Mutating a minibinder against a Streptococcus pneumoniae endonuclease

The starting design was an 86-residue, three-helix minibinder lying across a helix and neighbouring strands of a group I intron endonuclease from Streptococcus pneumoniae. All structures and binding outcomes here were computed, and none was measured experimentally.

Target sequence: MLNLSVLDGSQHVRIGLESATAQGFKLHSILEREISSVEFQDYRNVRLTYQELKSIIKNQNPTWKTALSHLNAIYLQTDTKTGKQYVGSAYGKQKLWGRWTEYVETYHGVNKALKELFKKEGASYFEDYFTYMLLEVLPSDNKEIGNTVISRESWWKIALQTREFGYNCN

Starting binder: MTRRERYREMYEAAADLFERMRRLLDAIGGRPPSEEEYEEYSRLFSEAMAILIEKGFLDPDDPMSYYQLALVLFPSLFGIDLEALE

The predicted pose of the binder on its target:
């Protein structure tokens, strides 16, 4: 069995957003170099290209699966070709792992605007230009989790203006 | 100039607006935002965009200008540590 402490000591996820997402080009180059070496380090630094996420999900990477399977979260998708963003949430049985698996499998996650984008541009658009970032870790499940999700998701939609400039319909 | 220096200059160019935007987000906190708060934030965001365009930091014809403004507001979220430039 692979020891998590060994992986932590030898590898790290590059979670730079400097010029990469602004141009898309730099992020594509980073992807080509690091897709096979992406390792989970820290919840504050979770930022993945589609190809990195696909590799993590398809290989059932045990470090990432353990980290994300118990996580209630607000997440951010960025379309690096246009700068448009989508704020979403994951909680309940799926957690972040389950929700992000859905994006790997369907590309659009059944979101209205992303379904329209998929119809227009196809799978390769997501594969080439989408990134997936953790914005905020939410508390463990409790009876208030649904209200917490609504409030924090709304806060990030305002903060990042994703209703005005991104893919959030409401 | 470095990317950190560029983002610092962008922030300073519209600092009063960015500080008002941050105060509004802090005031909302953990409750649902009102539509009035959303509209006020959107106005401030658009005004900051206009100032940065006027000063030559952003290009009105570049769809990525929105994204650059979002980075200025939340640099640590995107791995940019503006305080390390002191």

The binder's first helix rested on target Trp155, and the following loop hydrogen-bonded through its backbone to target Ser151 and Arg152. Its second helix covered target Ile158, Gln161 and Phe165, while its third reached the strands around target Gln85 and Met133. Each step mutated the parent, meaning the best design so far.

The first step put lysine in place of Arg3 and methionine in place of Leu77, and predicted binding was greatly reduced. Position 3 stayed off the interface. Leu77 had packed against target Met133, Leu135 and Trp156; methionine lost Met133 and reached Leu160 and Arg47 as the binder shifted. The flexible chain may have fitted this hydrophobic patch less well than branched leucine.

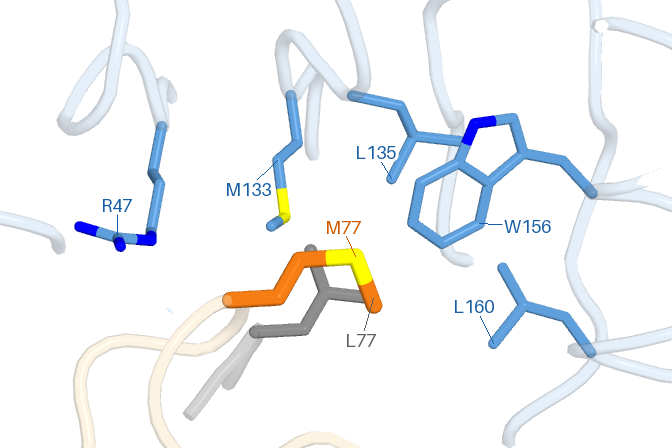
Methionine (orange) in place of Leu77 (gray), with target Arg47, Met133, Leu135, Trp156 and Leu160 in blue. Only one of the repeated predictions is pictured each time, with dashes for its possible hydrogen bonds; the text goes by what most predictions agree on, which may be fewer bonds.

With methionine in place of Tyr41 and isoleucine in place of Phe78, step two gave a much poorer predicted binder. Met41 kept target Ile158 and Gln161 but lost Ala159, including the tyrosine's hydrogen bond to its backbone. Ile78 no longer reached target Leu76 or Met133, and the pose moved. Either lost ring could have mattered.

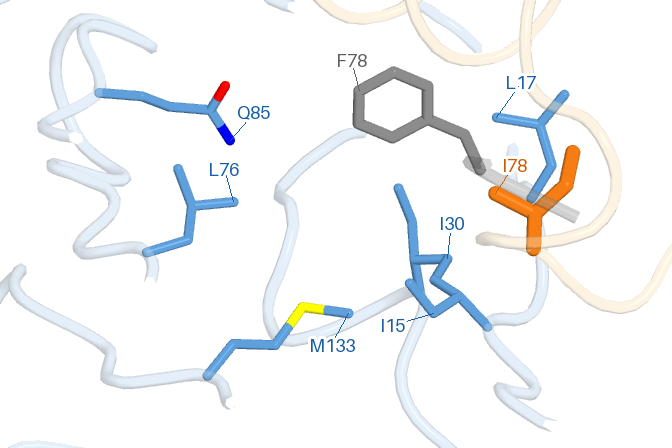
Isoleucine in place of Phe78, with target Leu76, Gln85 and Met133.

Step three combined histidine in place of Tyr7 with methionine in place of Tyr41, and underperformed in silico. Position 7 made no lasting contact. Met41 again lost target Ala159, and the shifted binder gave up contacts with target Trp155 and Arg152. Methionine has no hydroxyl to bond with the target backbone, a likely source of the cost.

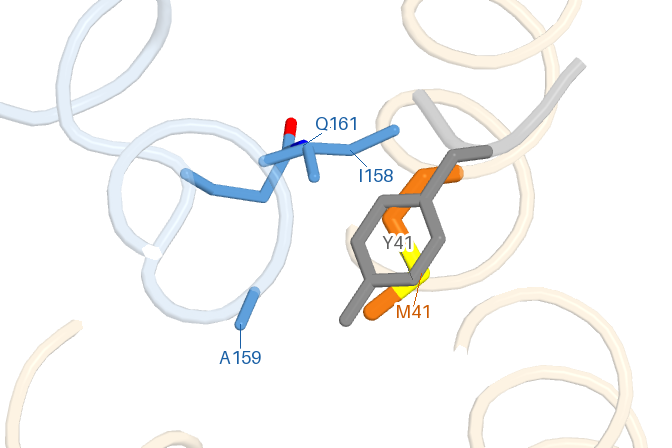
Methionine in place of Tyr41, with target Ile158, Ala159 and Gln161.

Leucine in place of Tyr67 and glutamate in place of Pro75 improved predicted binding in step four, and this became the parent. Leu67 touched target Thr78 and Gly83, as tyrosine had, while position 75 stayed off the target. The binder resettled, with its Phe74 gaining target Leu76 and Leu135 but leaving Ala159. Removing a proline may have relaxed the third helix, though neither mutation was tested alone.

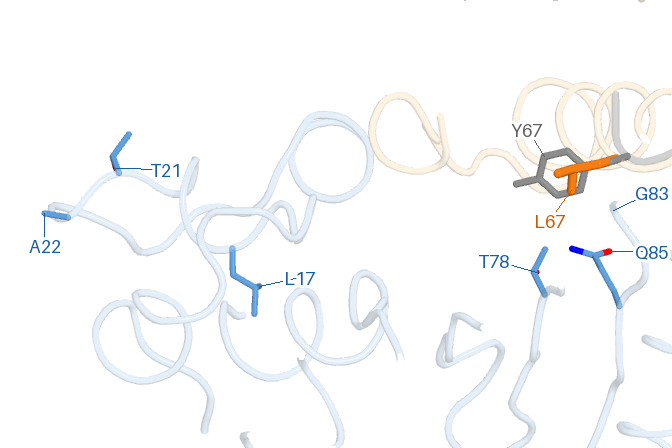
Leucine in place of Tyr67, with target Thr78, Gly83 and Gln85.

Step five introduced lysine in place of Arg3, glutamine in place of Leu17 and serine in place of Ala70, leaving predicted binding essentially unchanged and the parent in place. Positions 3 and 17 were off the interface, and serine only grazed target Gln85 and Leu160, like alanine. The tolerance of Lys3 here suggested that Met77 had caused the earlier drop.

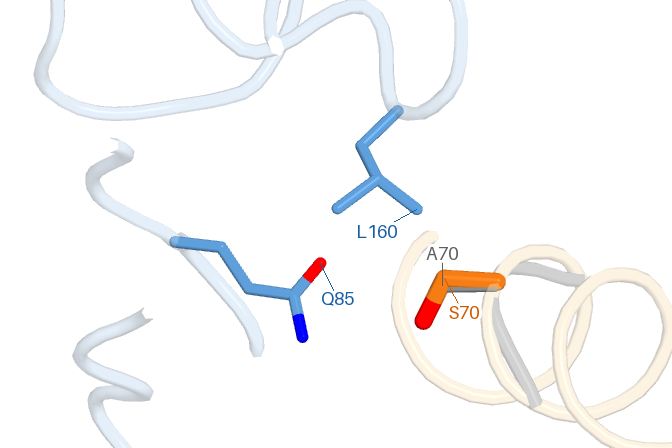
Serine in place of Ala70, with target Gln85 and Leu160.

In step six, glutamate in place of Pro32, serine in place of Ala70 and methionine in place of Ala84 performed about level with the parent in silico and were not kept. Glu32 gained a hydrogen bond to target Ser154, while position 84 lost its backbone bond to target Arg47. Ser70 again made only glancing contact. The changes may have cancelled out, or simply mattered little.

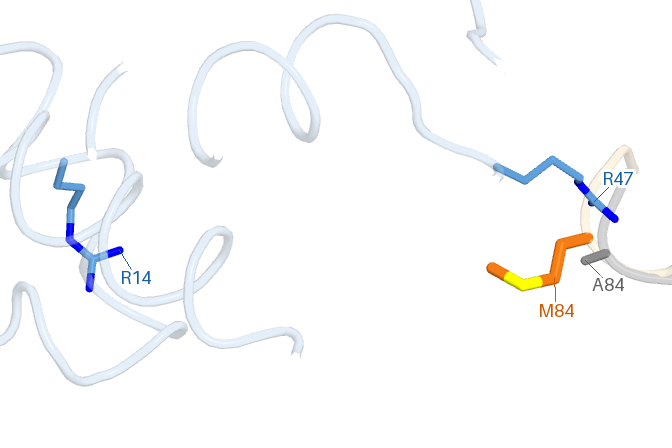
Methionine in place of Ala84, with target Arg14 and Arg47.

Step seven tried lysine in place of Arg22 and methionine in place of Ala84; predicted binding hardly moved, and the parent stayed. Position 22 had no stable partner, and Met84 let go of target Arg47, so that backbone bond appeared dispensable.

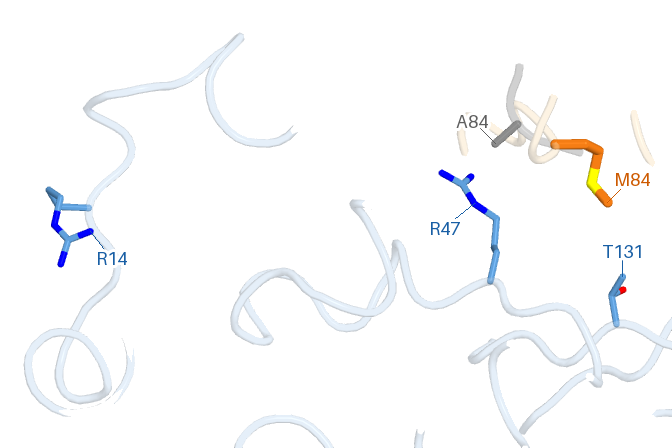
Methionine in place of Ala84, with target Arg14, Arg47 and Thr131.

Threonine in place of Phe45 and leucine in place of Asp81 made step eight a far poorer predicted binder. Phe45 had lain against target Gln161 and Phe165, whereas Asp81 had no regular contact. The variant could not be placed reliably on the target, so its contacts were unknown, but losing the ring was the likelier cause.

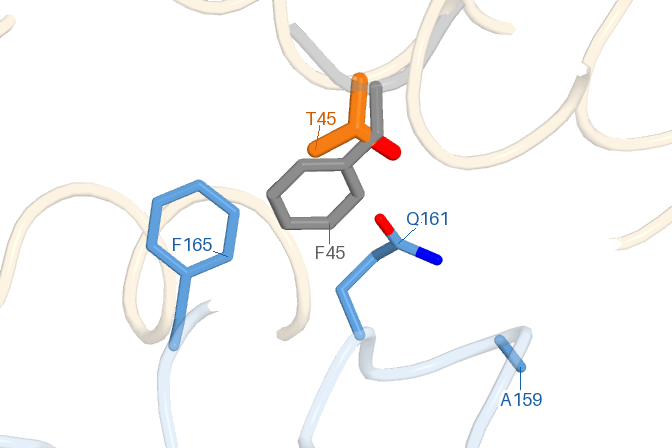
Threonine in place of Phe45, laid onto the parent's pose, with target Ala159, Gln161 and Phe165.

For step nine, glycine in place of Ala70 and methionine in place of Leu85 sharply reduced predicted binding. Gly70 lost a faint contact with target Gln85, while Met85 kept target Arg47 and added Met133. Farther away, binder Ile28 and Gly29 left target Trp155 and Arg152. The local contacts explained little, though glycine could have loosened the third helix.

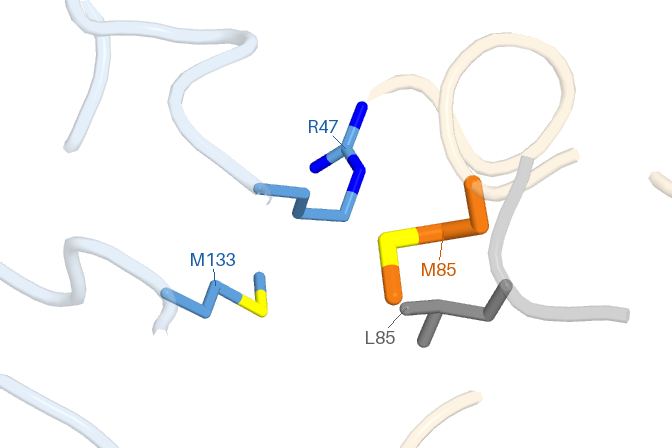
Methionine in place of Leu85, with target Arg47 and Met133.

Step ten, with valine in place of Ile28 and phenylalanine in place of Pro33, underperformed the parent in silico. The shorter valine scarcely reached target Trp155. Phe33 kept target Ile158 and traded Ser154 for Trp155, while binder Leu25 lost its backbone bond to that tryptophan. The new ring apparently did not make up for disturbing the original fit.

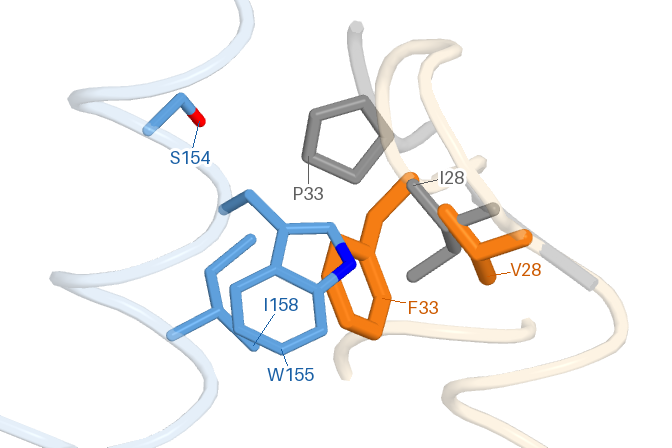
Valine in place of Ile28 and phenylalanine in place of Pro33, with target Ser154, Trp155 and Ile158.

Step eleven put leucine in place of Tyr41 and tryptophan in place of Phe45, and predicted binding was heavily reduced. The original pair had covered target Ile158, Ala159, Gln161 and Phe165; the variant had no dependable pose. Leucine could not supply the tyrosine's hydrogen bond, and tryptophan may have been too bulky.

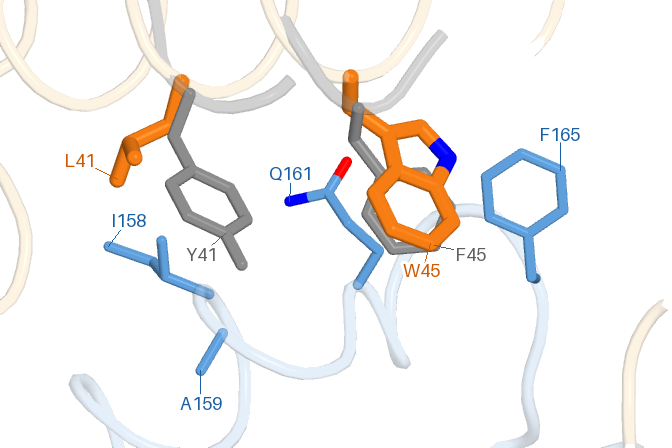
Leucine in place of Tyr41 and tryptophan in place of Phe45, laid onto the parent's pose, with target Ile158, Ala159, Gln161 and Phe165.

Phenylalanine in place of Leu25, glutamine in place of Ile28 and glycine in place of Glu86 underperformed by a wide margin in silico in step twelve. Phe25 added target Trp156 but lost the backbone bond to Trp155, and Gln28 bonded to target Arg152. Position 86 remained free. The binder shifted and its Phe78 left target Trp155, suggesting that the new contacts came at the expense of the overall fit.

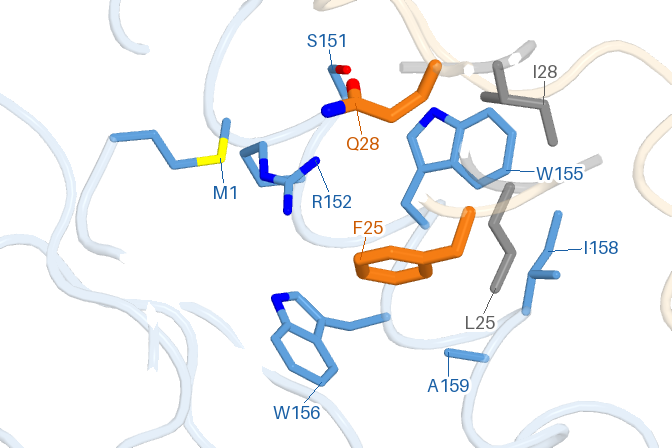
Phenylalanine in place of Leu25 and glutamine in place of Ile28, with target Arg152, Trp155, Trp156 and Ala159.

Step thirteen used glutamate in place of Tyr38, serine in place of Ala70 and leucine in place of Phe74, giving a better predicted binder that became the parent. Glu38 kept target Ile158 but dropped Arg163 and Glu164. Leu74 retained target Met133 and Leu160 while leaving Leu76 and Leu135. Ser70 now hydrogen-bonded to target Gln85, which binder Leu67 also reached. Since serine had brought no gain in earlier combinations, the smaller Leu74 perhaps let the helix settle within bonding distance, but no mutation was isolated.

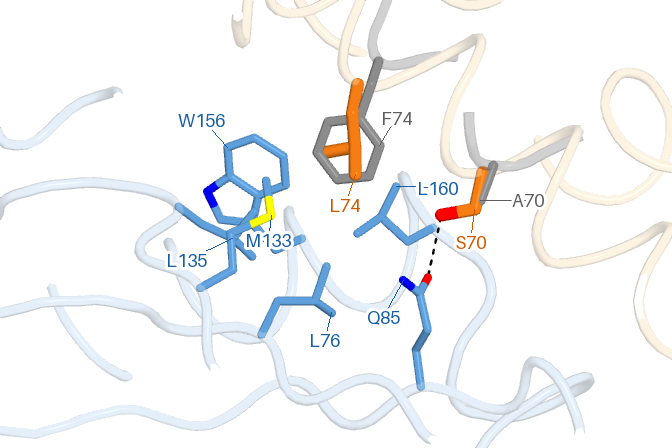
Serine in place of Ala70 and leucine in place of Phe74, with target Leu76, Gln85, Met133, Leu135 and Leu160.

Asparagine in place of Phe45 and arginine in place of Asp81 reduced predicted binding in step fourteen. Asn45 on the binder held target Gln161 but lost Phe165, and binder Tyr66 came away from target Gly83 and Gln85. Arg81 leaned on the target's own Asn45. A small polar side chain probably could not replace the ring-to-ring packing.

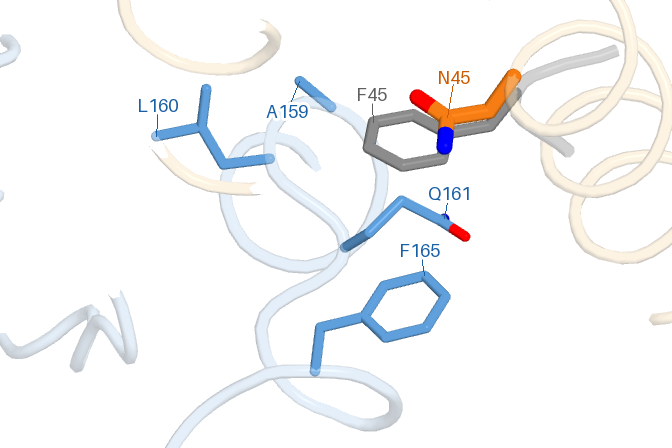
Asparagine in place of Phe45, with target Gln161 and Phe165.

Step fifteen, with leucine in place of Tyr66 and methionine in place of Leu67, produced a poorer predicted binder. Tyr66 had hydrogen-bonded to target Gln85 and the backbone of Leu160, besides packing on Gly83 and Phe165. Leucine kept only Phe165, and Met67 also lost target Gln85. The missing hydroxyl plausibly hurt, since it had linked the target's strand and helix.

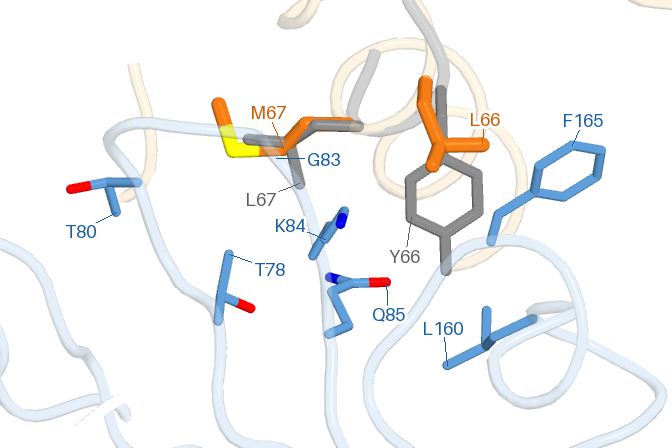
Leucine in place of Tyr66 and methionine in place of Leu67, with target Thr78, Gly83, Gln85, Leu160 and Phe165.

In step sixteen, lysine in place of Tyr41 and tyrosine in place of Phe78 greatly reduced predicted binding. Lys41 formed a salt bridge with target Glu164 but lost Ala159 and Gln161. Phe78, which by then lay against target Trp155, Trp156 and Ala159, kept only Trp155 as a tyrosine. The shifted pose pulled binder Leu25 and Ile28 off that tryptophan and brought binder Glu38 near the like-charged Glu164. The salt bridge seemed a poor exchange for the lost packing.

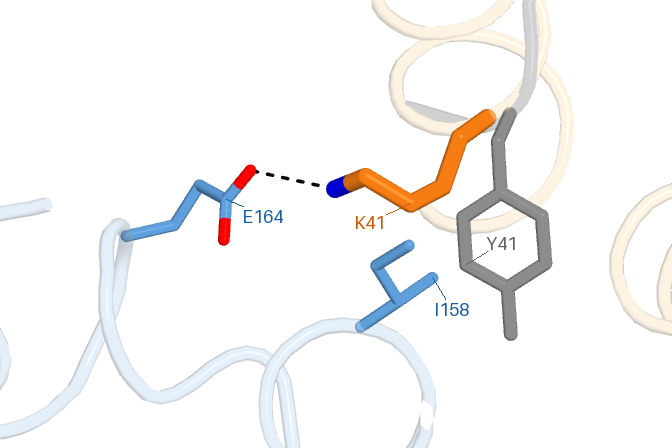
Lysine in place of Tyr41, with the parent laid onto the new pose and target Ile158 and Glu164 shown.

The best design was that of step thirteen, carrying Glu38, Leu67, Ser70, Leu74 and Glu75. It outperformed the start in silico and had a confidently modelled interface.

Final binder: MTRRERYREMYEAAADLFERMRRLLDAIGGRPPSEEEEEEYSRLFSEAMAILIEKGFLDPDDPMSYLQLSLVLLESLFGIDLEALE

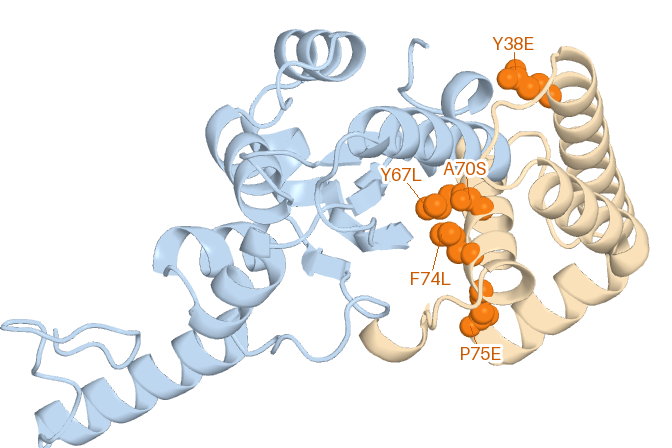
The final complex, with the target pale blue, the binder pale orange and the mutated side chains as orange spheres.

The predictions favored a binder that kept aliphatic Leu25 and Ile28 against target Trp155, with Phe78 beside them and Phe45 against target Phe165. They favored tyrosines at binder positions 41 and 66, able both to pack and to bond to the backbone of target Ala159 and Leu160. Along the target's strands they preferred leucines at binder positions 67 and 74, with Ser70 bonding to target Gln85, although these gains came only in combinations. They argued against replacing the aromatics at binder positions 41, 45, 66 and 78 and, more tentatively, against methionine at 77, glycine at 70 or extra bulk around target Trp155. New contacts tended not to help when established ones were lost.